# Antibody side chains at a TF-B3 domain interface

The target is a TF-B3 domain-containing protein from Eucalyptus grandis.

Target sequence: MDEERARRVKSSEGANVVVWDADTRSEHRLVFAYWGLSGSYVLKGCWTKEFVQRRGLAEGDEIGIHWDPIVSKFDFSFLHKAN

Starting Fv, with heavy (HC) and light (LC) chains each numbered sequentially: VH: QVQLVQSGAEVKKPGSSVKVSCKASGGTSSNYKIGWVRQAPGQGLEWVGSVVPIYGTANYARKFQGRVTITADKSSNIAYMELTSLRFEDTAVYYCARLPYGLILQDDDDEFEPDMVWGQGTTVTVSS VL: QSALTQPPSASGSPGQSVTISCTGTYNDVIDDMQVSWYQQHAGKVPKLMIFENSKRPSGVPDRFSGSKSGNTASLTVSGLQAEDEADYYCSSFDETLKVNVFGGGTKLTVL

Computed backbone of the complex, before any changes:
């Protein structure tokens, strides 16, 4: 993550980022922000519409999200369907 | 809803060790951190350290480095804080607290609340 | 000594406003960091009142407000009530050590 984006992540607005879903070959825009109470991070925006509803995610499903520094995007993966 | 229940009060001699437990019940399997905070009689809050149970990663405040070990047993949902080479000034109430950890996913219009839960405290008294 | 400095005491009469400061001992302690505030009544566990400098959890009255300017964070309690008498702690997260840090605490007395 470049220095300017890192600074924006710590701001109250956060930084605009792209989340790539390789399964559906689609890009989704979210905001990436720092949450200093516990040293955590937040991905926010239309999360429910863009992923939960679109992919049919249910409680207990396992997903992966990681930062890809080469293309400067997050990658979304569906890992395991809950029973 | 999550509850944190800590082990009972302890009376220890200088130079010995104490191990306090913190059991989470009613919680989910989401990523979280267990922090440990102490408060000596009439004194302020002091952060001791933390552990992230899913990774086993622990971090310690500089003051306690070398004397404290914080661990977690994922299968039992119990975290432990062990403090060695006890001194009189280690007399305090020791709290565990659960905080959200990792990557949190939400909508913008969600009212996200810090899900911070405290244990009831464990009194550790160091006396001869 | 704490990296976060608070006055040891503060006081006000019912209905007044009181501001408690929290200043980083080093200039860069608070400036880029988020500050939280905790309330602790005698014999009770601490309660989170403010997070991310100025946000209130559900159930915290809006007469509690937080702000930050430069290396100083402030907690303001307006419309002071008797039940506001408690100890107040500021806190931040040290990203280098991956640990939280507390200020020394401020005893708020309602006269």
């Amino acid at each position: 993550m470049d220095e300017e984006r890192a600074r924006r992540v710590k701001s109250s607005e956060g930084a605009n980022v792209v989340v790539w879903d390789a399964d559906t070959r689609s890009e989704h825009r979210l905001v990436f922000a720092y949450w200093g109470l516990s040293g955590s991070y937040v991905l926010k925006g239309c999360w429910t519409k863009e992923f939960v509803q679109r992919r049919g995610l249910a409680e207990g499903d396992e997903i992966g999200i990681h930062w890809d520094p080469i293309v400067s995007k997050f990658d979304f993966s569906f890992l395991h369907k809950a029973n | 809803q999550v509850q944190l229940v800590q082990s009972g009060a302890e009376v220890k001699k200088p130079g010995s060790s104490v191990k306090v437990s913190c059991k989470a019940s009613g919680g989910t399997s989401s990523n979280y951190k267990i922090g440990w905070v102490r408060q000596a009689p009439g004194q302020g809050l002091e952060w001791v350290g933390s552990v992230v149970p899913i990774y086993g990663t622990a971090n310690y405040a500089r003051k306690f480095q070398g004397r404290v070990t914080i661990t977690a047993d994922k299968s039992s949902n119990i975290a432990y804080m062990e403090l060695t080479s006890l001194r009189f000034e280690d007399t305090a109430v020791y709290y565990c607290a659960r905080l959200p950890y990792g990557l949190i996913l939400q909508d913008d219009d969600d009212e996200f609340e810090p899900d911070m839960v405290w244990g009831q405290g464990t009194t550790v008294t160091v006396s001869s | 000594q704490s990296a976060l400095t608070q006055p040891p005491s503060a006081s006000g009469s019912p209905g007044q406003s009181v501001t408690i400061s929290c200043t980083g001992t080093y200039n860069d302690v608070i400036d880029d960091m988020q500050v939280s505030w905790y309330q602790q009544h005698a014999g009770k566990v601490p309660k989170l009142m403010i997070f991310e400098n100025s946000k209130r959890p559900s159930g915290v009255p809006d007469r509690f407000s937080g702000s930050k300017s430069g290396n100083t964070a402030s907690l303001t309690v307006s419309g002071l009530q008797a039940e506001d008498e408690a100890d107040y702690y500021c806190s931040s997260f040290d990203e280098t050590l991956k640990v939280n840090v507390f200020g020394g605490g401020t005893k708020l007395t309602v006269l």

All structures and outcomes here are computed predictions, not measurements.

## 1. HC D108N

In the starting design, our first template, HC D108 of CDR-H3 rests against target G45 and hydrogen-bonds to its backbone. The model suggests that the swap leaves affinity about where it was.

Asparagine only grazes G45, so those bonds and the negative charge probably contribute little. The template stays.

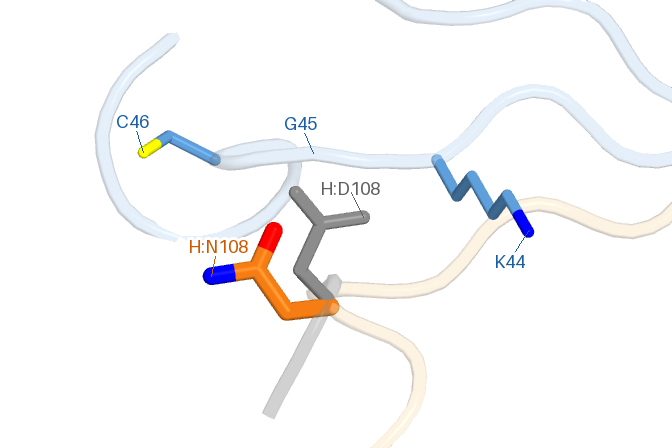
HC D108N beside target K44, G45 and C46, with the old side chain gray, the new one orange and target residues blue. Only one of the repeated predictions is pictured each time, with dashes for its possible hydrogen bonds; a bond that most other predictions lack is treated as absent in the text.

## 2. HC L105W + HC F112L

HC L105 sits against target L43, W47 and I65, while HC F112 touches target W35. Relative to the template, predicted binding deteriorates.

The mutant cannot be placed reliably. Tryptophan may crowd the hydrophobic patch, or leucine may cover W35 less well.

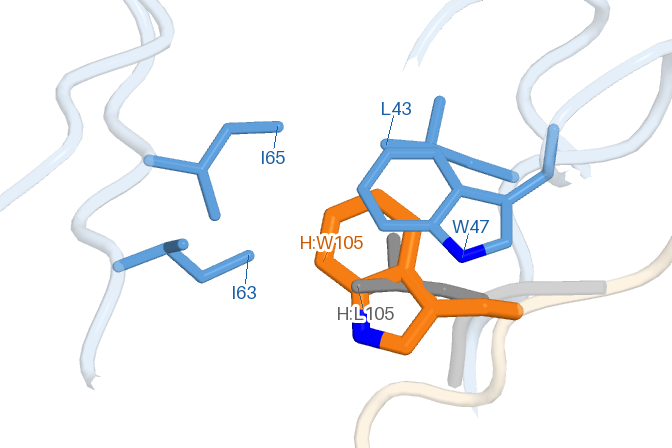
HC L105W with target L43, W47, I63 and I65.

## 3. HC I104E

HC I104 contacts target W35 and V42, and its backbone pairs with target Y41 and L43 like a neighboring strand. Our model suggests that glutamate hinders recognition of the target.

No dependable structure emerges, but putting a charge against these nonpolar side chains is a likely cost.

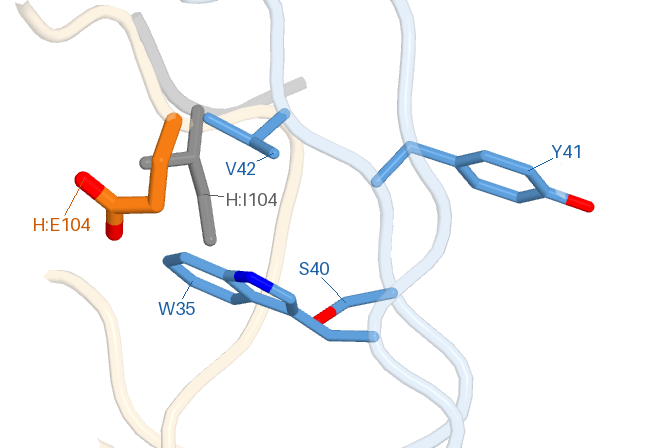
HC I104E near target W35, S40, Y41 and V42.

## 4. HC I104G

This swap removes the side chain that meets target W35 and V42. With glycine here, predicted binding suffers.

The new contacts are uncertain. Glycine can still form backbone hydrogen bonds, so lost nonpolar bulk or added loop flexibility is the more plausible cause.

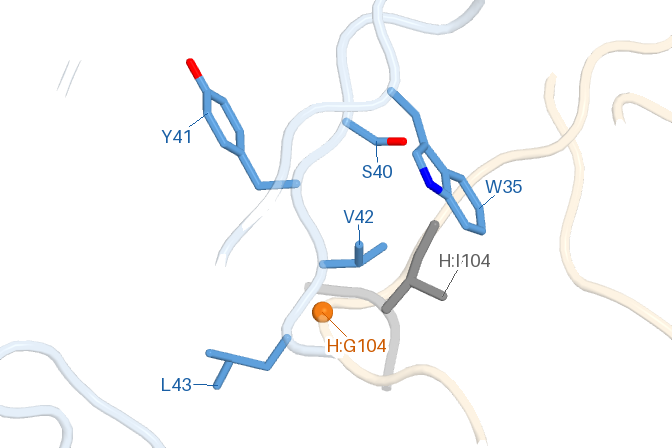
HC I104G alongside target W35 and S40 through L43.

## 5. HC L99M + HC P100D + HC L105F + HC D107G

HC L99 touches target L37 and S38, and HC P100 meets target W35, S38 and S40. HC L105 occupies the hydrophobic patch, while HC D107 hydrogen-bonds to target W47 and T48. The predicted change in binding is negligible, and the template stays.

HC M99 and D100 both retain target S38, and D100 keeps W35. HC F105 leaves the patch for target K44 and pairs with the L43 backbone, while HC G107 loses the aspartate's bonds. New contacts, including HC Y101 against target S40, may offset the losses.

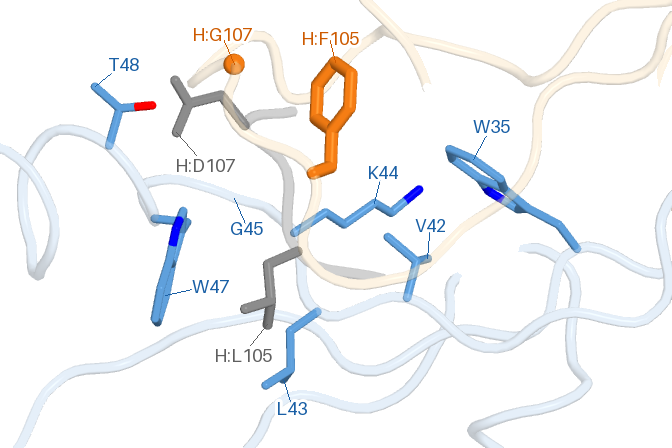
HC L105F + HC D107G with target L43, K44, W47 and T48.

## 6. HC Y101H + HC G102Q + HC D108Y + LC E52L

HC Y101 brushes target S38 and S40, and the HC G102 backbone bonds to target S40 and Y41. HC D108 meets target G45, and LC E52 hydrogen-bonds to target W35. According to the structural model, these swaps decrease binding.

Without a trustworthy pose, the cause stays open. Crowding at HC 102 and loss of the bond to W35 are both candidates.

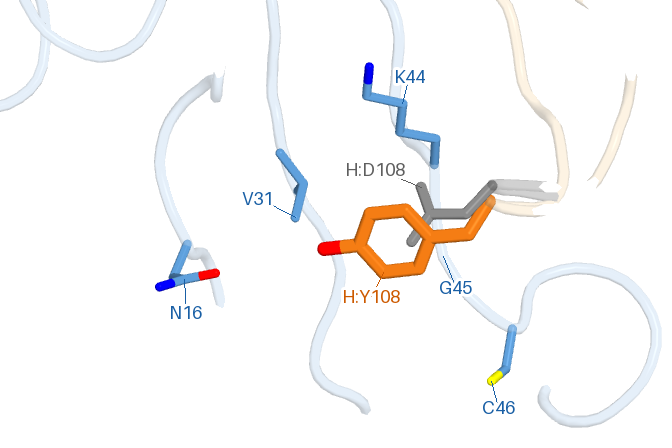
HC D108Y near target V31, K44, G45 and C46.

## 7. HC K33T + HC G102R + HC D107S + LC E95D

HC K33 bonds to the target S38 backbone, HC G102 to target S40 and Y41, and HC D107 to target W47 and T48. LC E95 forms a salt bridge with target K10 and contacts Y34. The model suggests that this mutant's affinity is far lower than the template's.

Its placement is unresolved. Shorter side chains may miss their polar partners, and arginine may not fit where glycine approaches the target strand.

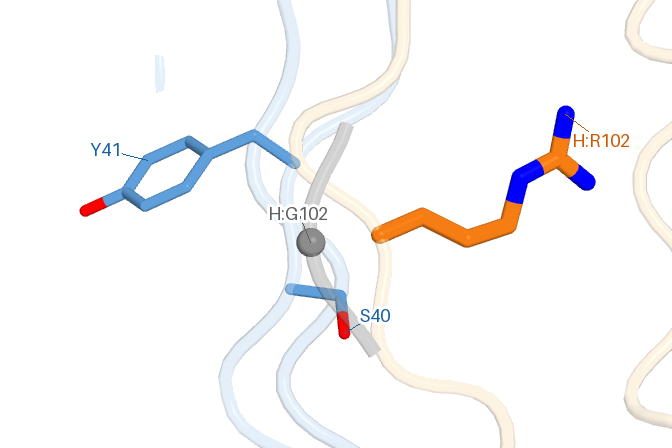
HC G102R, laid onto the template's pose, beside target S40 and Y41.

## 8. HC Q106I

HC Q106 lies against target V42 and K44, pairing its backbone with target L43 and G45. Relative to the template, predicted binding improves, and this mutant becomes the template.

Isoleucine keeps those contacts and adds target W35, which HC D109 and LC Q34 now also touch, although HC P100 lets go of it. A branched nonpolar side chain probably suits this surface and favors the extended backbone needed for pairing.

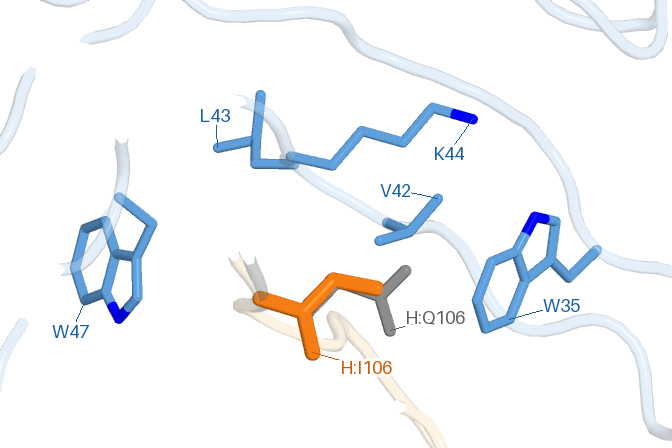
HC Q106I among target W35, V42, L43 and K44.

## 9. HC D107Q + LC S36L + LC F93L + LC N100F

HC D107 bonds to target G45, W47 and T48. LC S36 skims target L37, LC N100 bonds to that residue's backbone, and LC F93 covers target Y34, G36, S38 and G39. Our model suggests that the combination severely hinders recognition.

There is no reliable geometry to inspect. The LC swaps all face one target loop and may spoil the fit around it, though the HC swap could contribute.

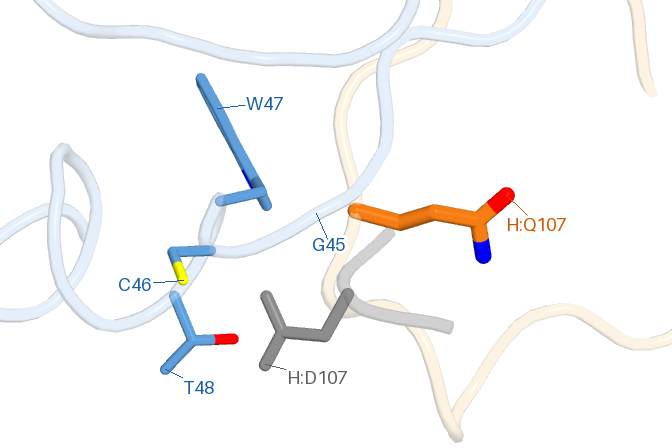
HC D107Q, superimposed on the template's pose, with target G45 through T48.

## 10. HC L105V + HC I106L + LC V29I + LC L97Q

HC L105 contacts target L43, W47 and I65, and HC I106 contacts target W35, V42 and K44. Neither LC residue has a consistent target partner. For this set, predicted binding suffers greatly.

The model settles on no clear arrangement. Both HC swaps stay hydrophobic, so if they are responsible, length and branching matter as well as polarity.

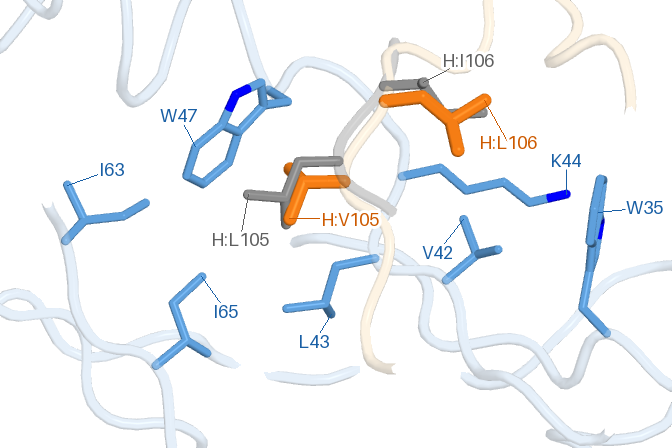
HC L105V + HC I106L with target W35, V42, L43, W47 and I65.

## 11. HC D108W

In the current template, HC D108 makes only glancing contact with target G45. The predicted change in binding is a decrease.

Tryptophan spreads over target V31, K44 and G45 and pairs with the G45 backbone. However, HC I104 loses target V42, HC I106 loses target W35, and LC K55 nears the similarly charged target K44. These changes may outweigh the local gain.

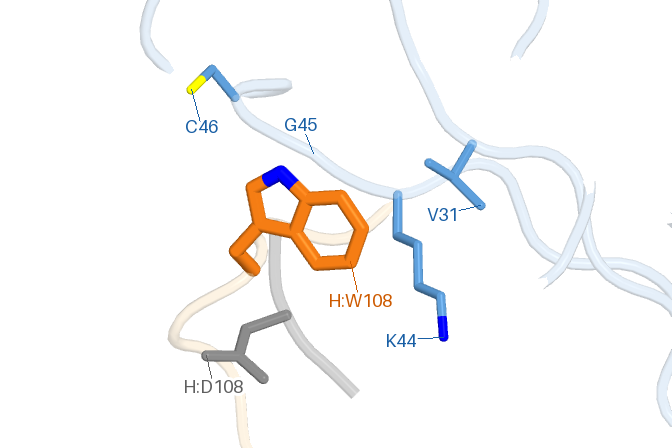
HC D108W beside target V31, K44, G45 and C46.

## 12. HC L105A

HC L105 spans target L43, W47 and I65. According to the structural model, alanine sharply decreases binding.

Of these, it reaches only W47. This isolated swap suggests that the position needs substantial hydrophobic bulk, which the phenylalanine in mutant 5 still supplies, albeit against a different partner.

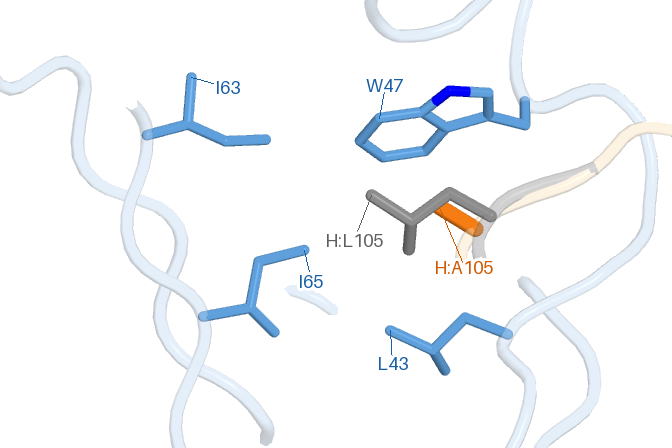
HC L105A with target L43, W47, I63 and I65.

## 13. HC G102P + HC I106S + HC D107S + HC F112V

HC G102, I106 and D107 hydrogen-bond along the target from Y41 to T48, and HC I106 and F112 touch target W35. The model suggests that these swaps leave affinity far lower than before.

The antibody shifts. HC P102 meets target W35, S40 and V42 but loses the Y41 pairing. HC S106 bonds to target T48 instead of L43 and G45, HC S107 hardly engages, and HC V112 keeps target W35. Disrupted strand pairing is a likely cause, particularly as proline lacks a backbone NH.

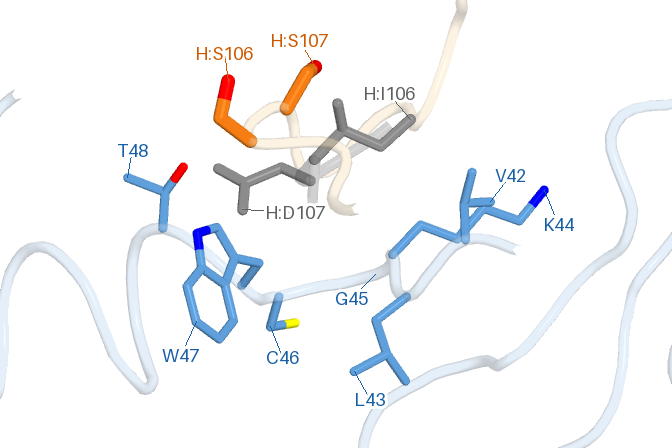
HC I106S + HC D107S along target V42 through T48.

## 14. HC L99S + LC E52M

HC L99 rests on target S38, while LC E52 touches target W35 and bonds to the G36 backbone. Compared with the template, modelled binding deteriorates.

Serine scarcely reaches S38, and methionine keeps W35 without the hydrogen bond. Either loss could matter, as could the withdrawal of HC I106 from target W35.

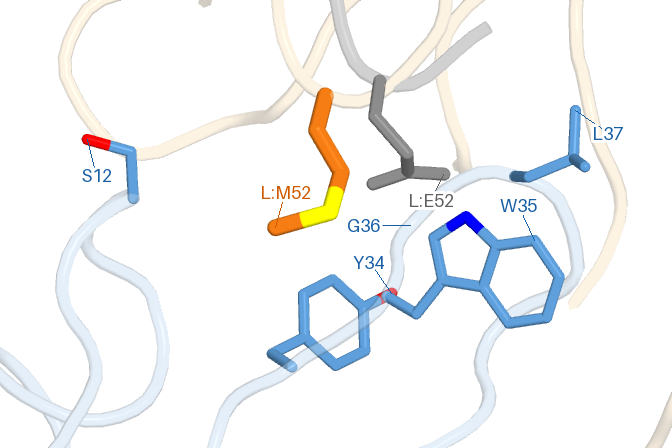
LC E52M near target Y34, W35, G36 and L37.

## 15. HC L99S + HC I106K

HC L99 contacts target S38, and HC I106 lies across target W35, V42 and K44. Our model suggests that this pair strongly hinders recognition.

Serine again only brushes S38. Lysine retains the backbone pairing and V42 but loses W35 and K44. The drop exceeds that of mutant 14, which shares HC L99S, hinting that lysine is poorly suited beside the positive target K44.

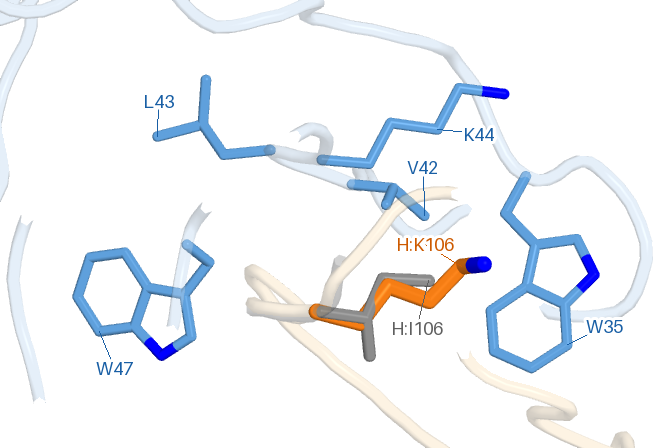
HC I106K among target W35, V42, L43 and K44.

## 16. HC L103I + HC P114L

HC L103 touches target Y41, V42, L43 and I65, and HC P114 touches target L37. With this pair, predicted binding improves, and both swaps join the template.

HC I103 retains only target L43, whereas HC L114 covers target W35 as well as L37. HC P100 also regains W35. Better coverage there, or isoleucine's preference for strands, may help, but neither swap is tested alone.

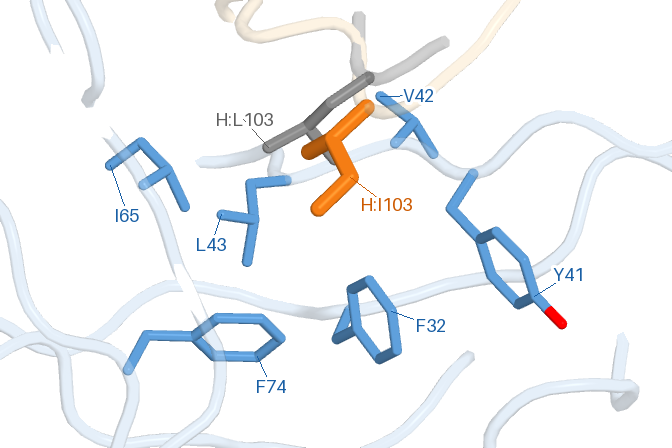
HC L103I with target F32, Y41, V42, L43 and I65.

## 17. HC I104V + HC D108W + HC E113K + LC S36D

HC I104 now offers only backbone pairing with target Y41 and L43, and HC D108 bonds to target G45. HC E113 has no lasting target contact, and LC S36 grazes target L37. The predicted change in binding is an increase, so all four swaps enter the template.

HC V104 keeps the pairing and touches target W35, HC W108 covers target V31, K44 and G45, and LC D36 settles against target L37. HC I103 also gains target F32. Since HC D108W alone is unfavorable in mutant 11, either its new neighbors accommodate it or the other swaps outweigh its cost.

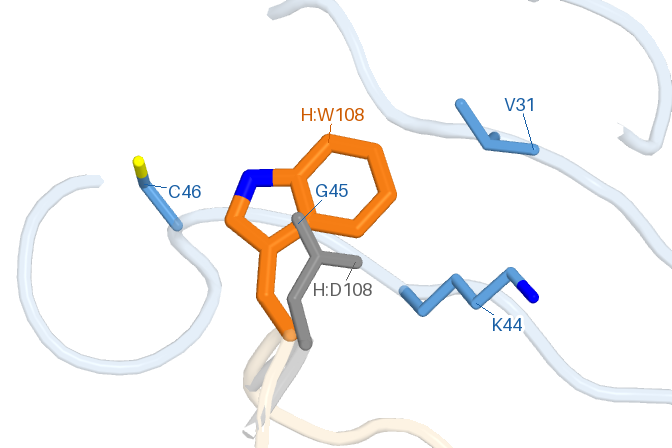
HC D108W with target V31, K44, G45 and C46.

## 18. HC V104R + HC L105M + HC W108D + LC D36S

HC V104 touches target W35, and HC L105 fills the hydrophobic patch. HC W108 covers target V31, K44 and G45, and LC D36 meets target L37. According to the structural model, these swaps greatly decrease binding.

Methionine preserves leucine's contacts, while arginine keeps the backbone pairing but loses W35. The two reversions give up V31, K44 and close contact with L37. A charge at HC 104 is a plausible cause, echoing mutant 3, though it is not isolated here.

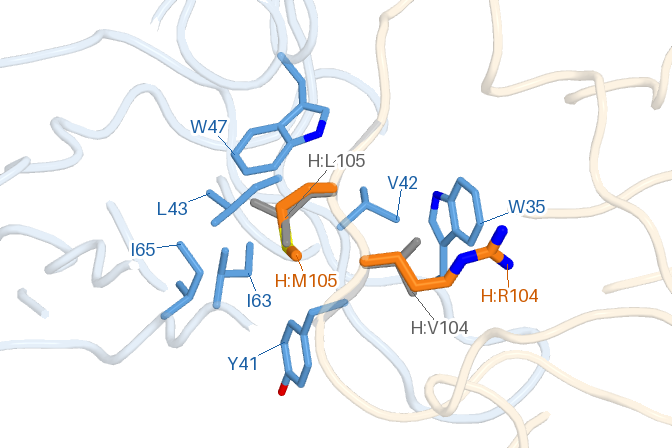
HC V104R + HC L105M with target W35, V42, L43, W47 and I65.

## What the predictions favor

The best design is mutant 17, carrying HC L103I + HC I104V + HC Q106I + HC D108W + HC E113K + HC P114L + LC S36D. It is predicted to bind far better than the start, with moderate confidence in the modelled interface.

Final sequence: VH: QVQLVQSGAEVKKPGSSVKVSCKASGGTSSNYKIGWVRQAPGQGLEWVGSVVPIYGTANYARKFQGRVTITADKSSNIAYMELTSLRFEDTAVYYCARLPYGIVLIDWDDEFKLDMVWGQGTTVTVSS VL: QSALTQPPSASGSPGQSVTISCTGTYNDVIDDMQVDWYQQHAGKVPKLMIFENSKRPSGVPDRFSGSKSGNTASLTVSGLQAEDEADYYCSSFDETLKVNVFGGGTKLTVL

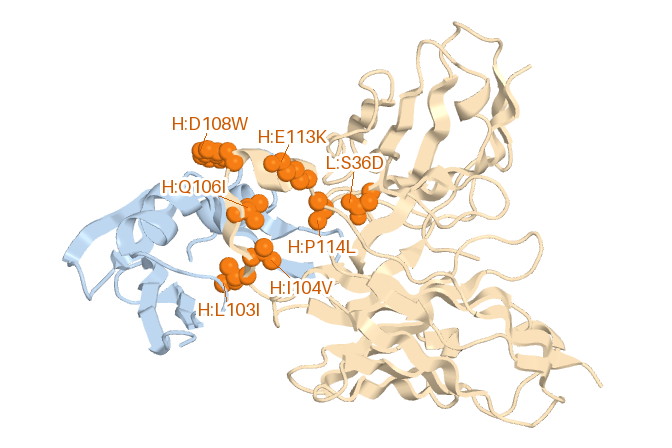
The whole final complex, with the target pale blue, the antibody pale orange and side chains that differ from the start as orange spheres.

The predictions favor a CDR-H3 that pairs its backbone with target Y41, L43 and G45 while presenting nonpolar side chains. The clearest preferences are isoleucine or valine at HC 104, leucine-sized bulk at HC 105 against target L43, W47 and I65, and isoleucine at HC 106 against target W35, V42 and K44. HC I103, HC L114 and LC D36 have support only in combinations, and HC W108 only in the later template with accompanying swaps.

Keeping HC G102 and the LC contacts made by E52, F93, E95 and N100 looks prudent, although that evidence also comes from combined swaps. The predictions disfavor charge or glycine at HC 104, alanine at HC 105 and, less certainly, lysine or serine at HC 106.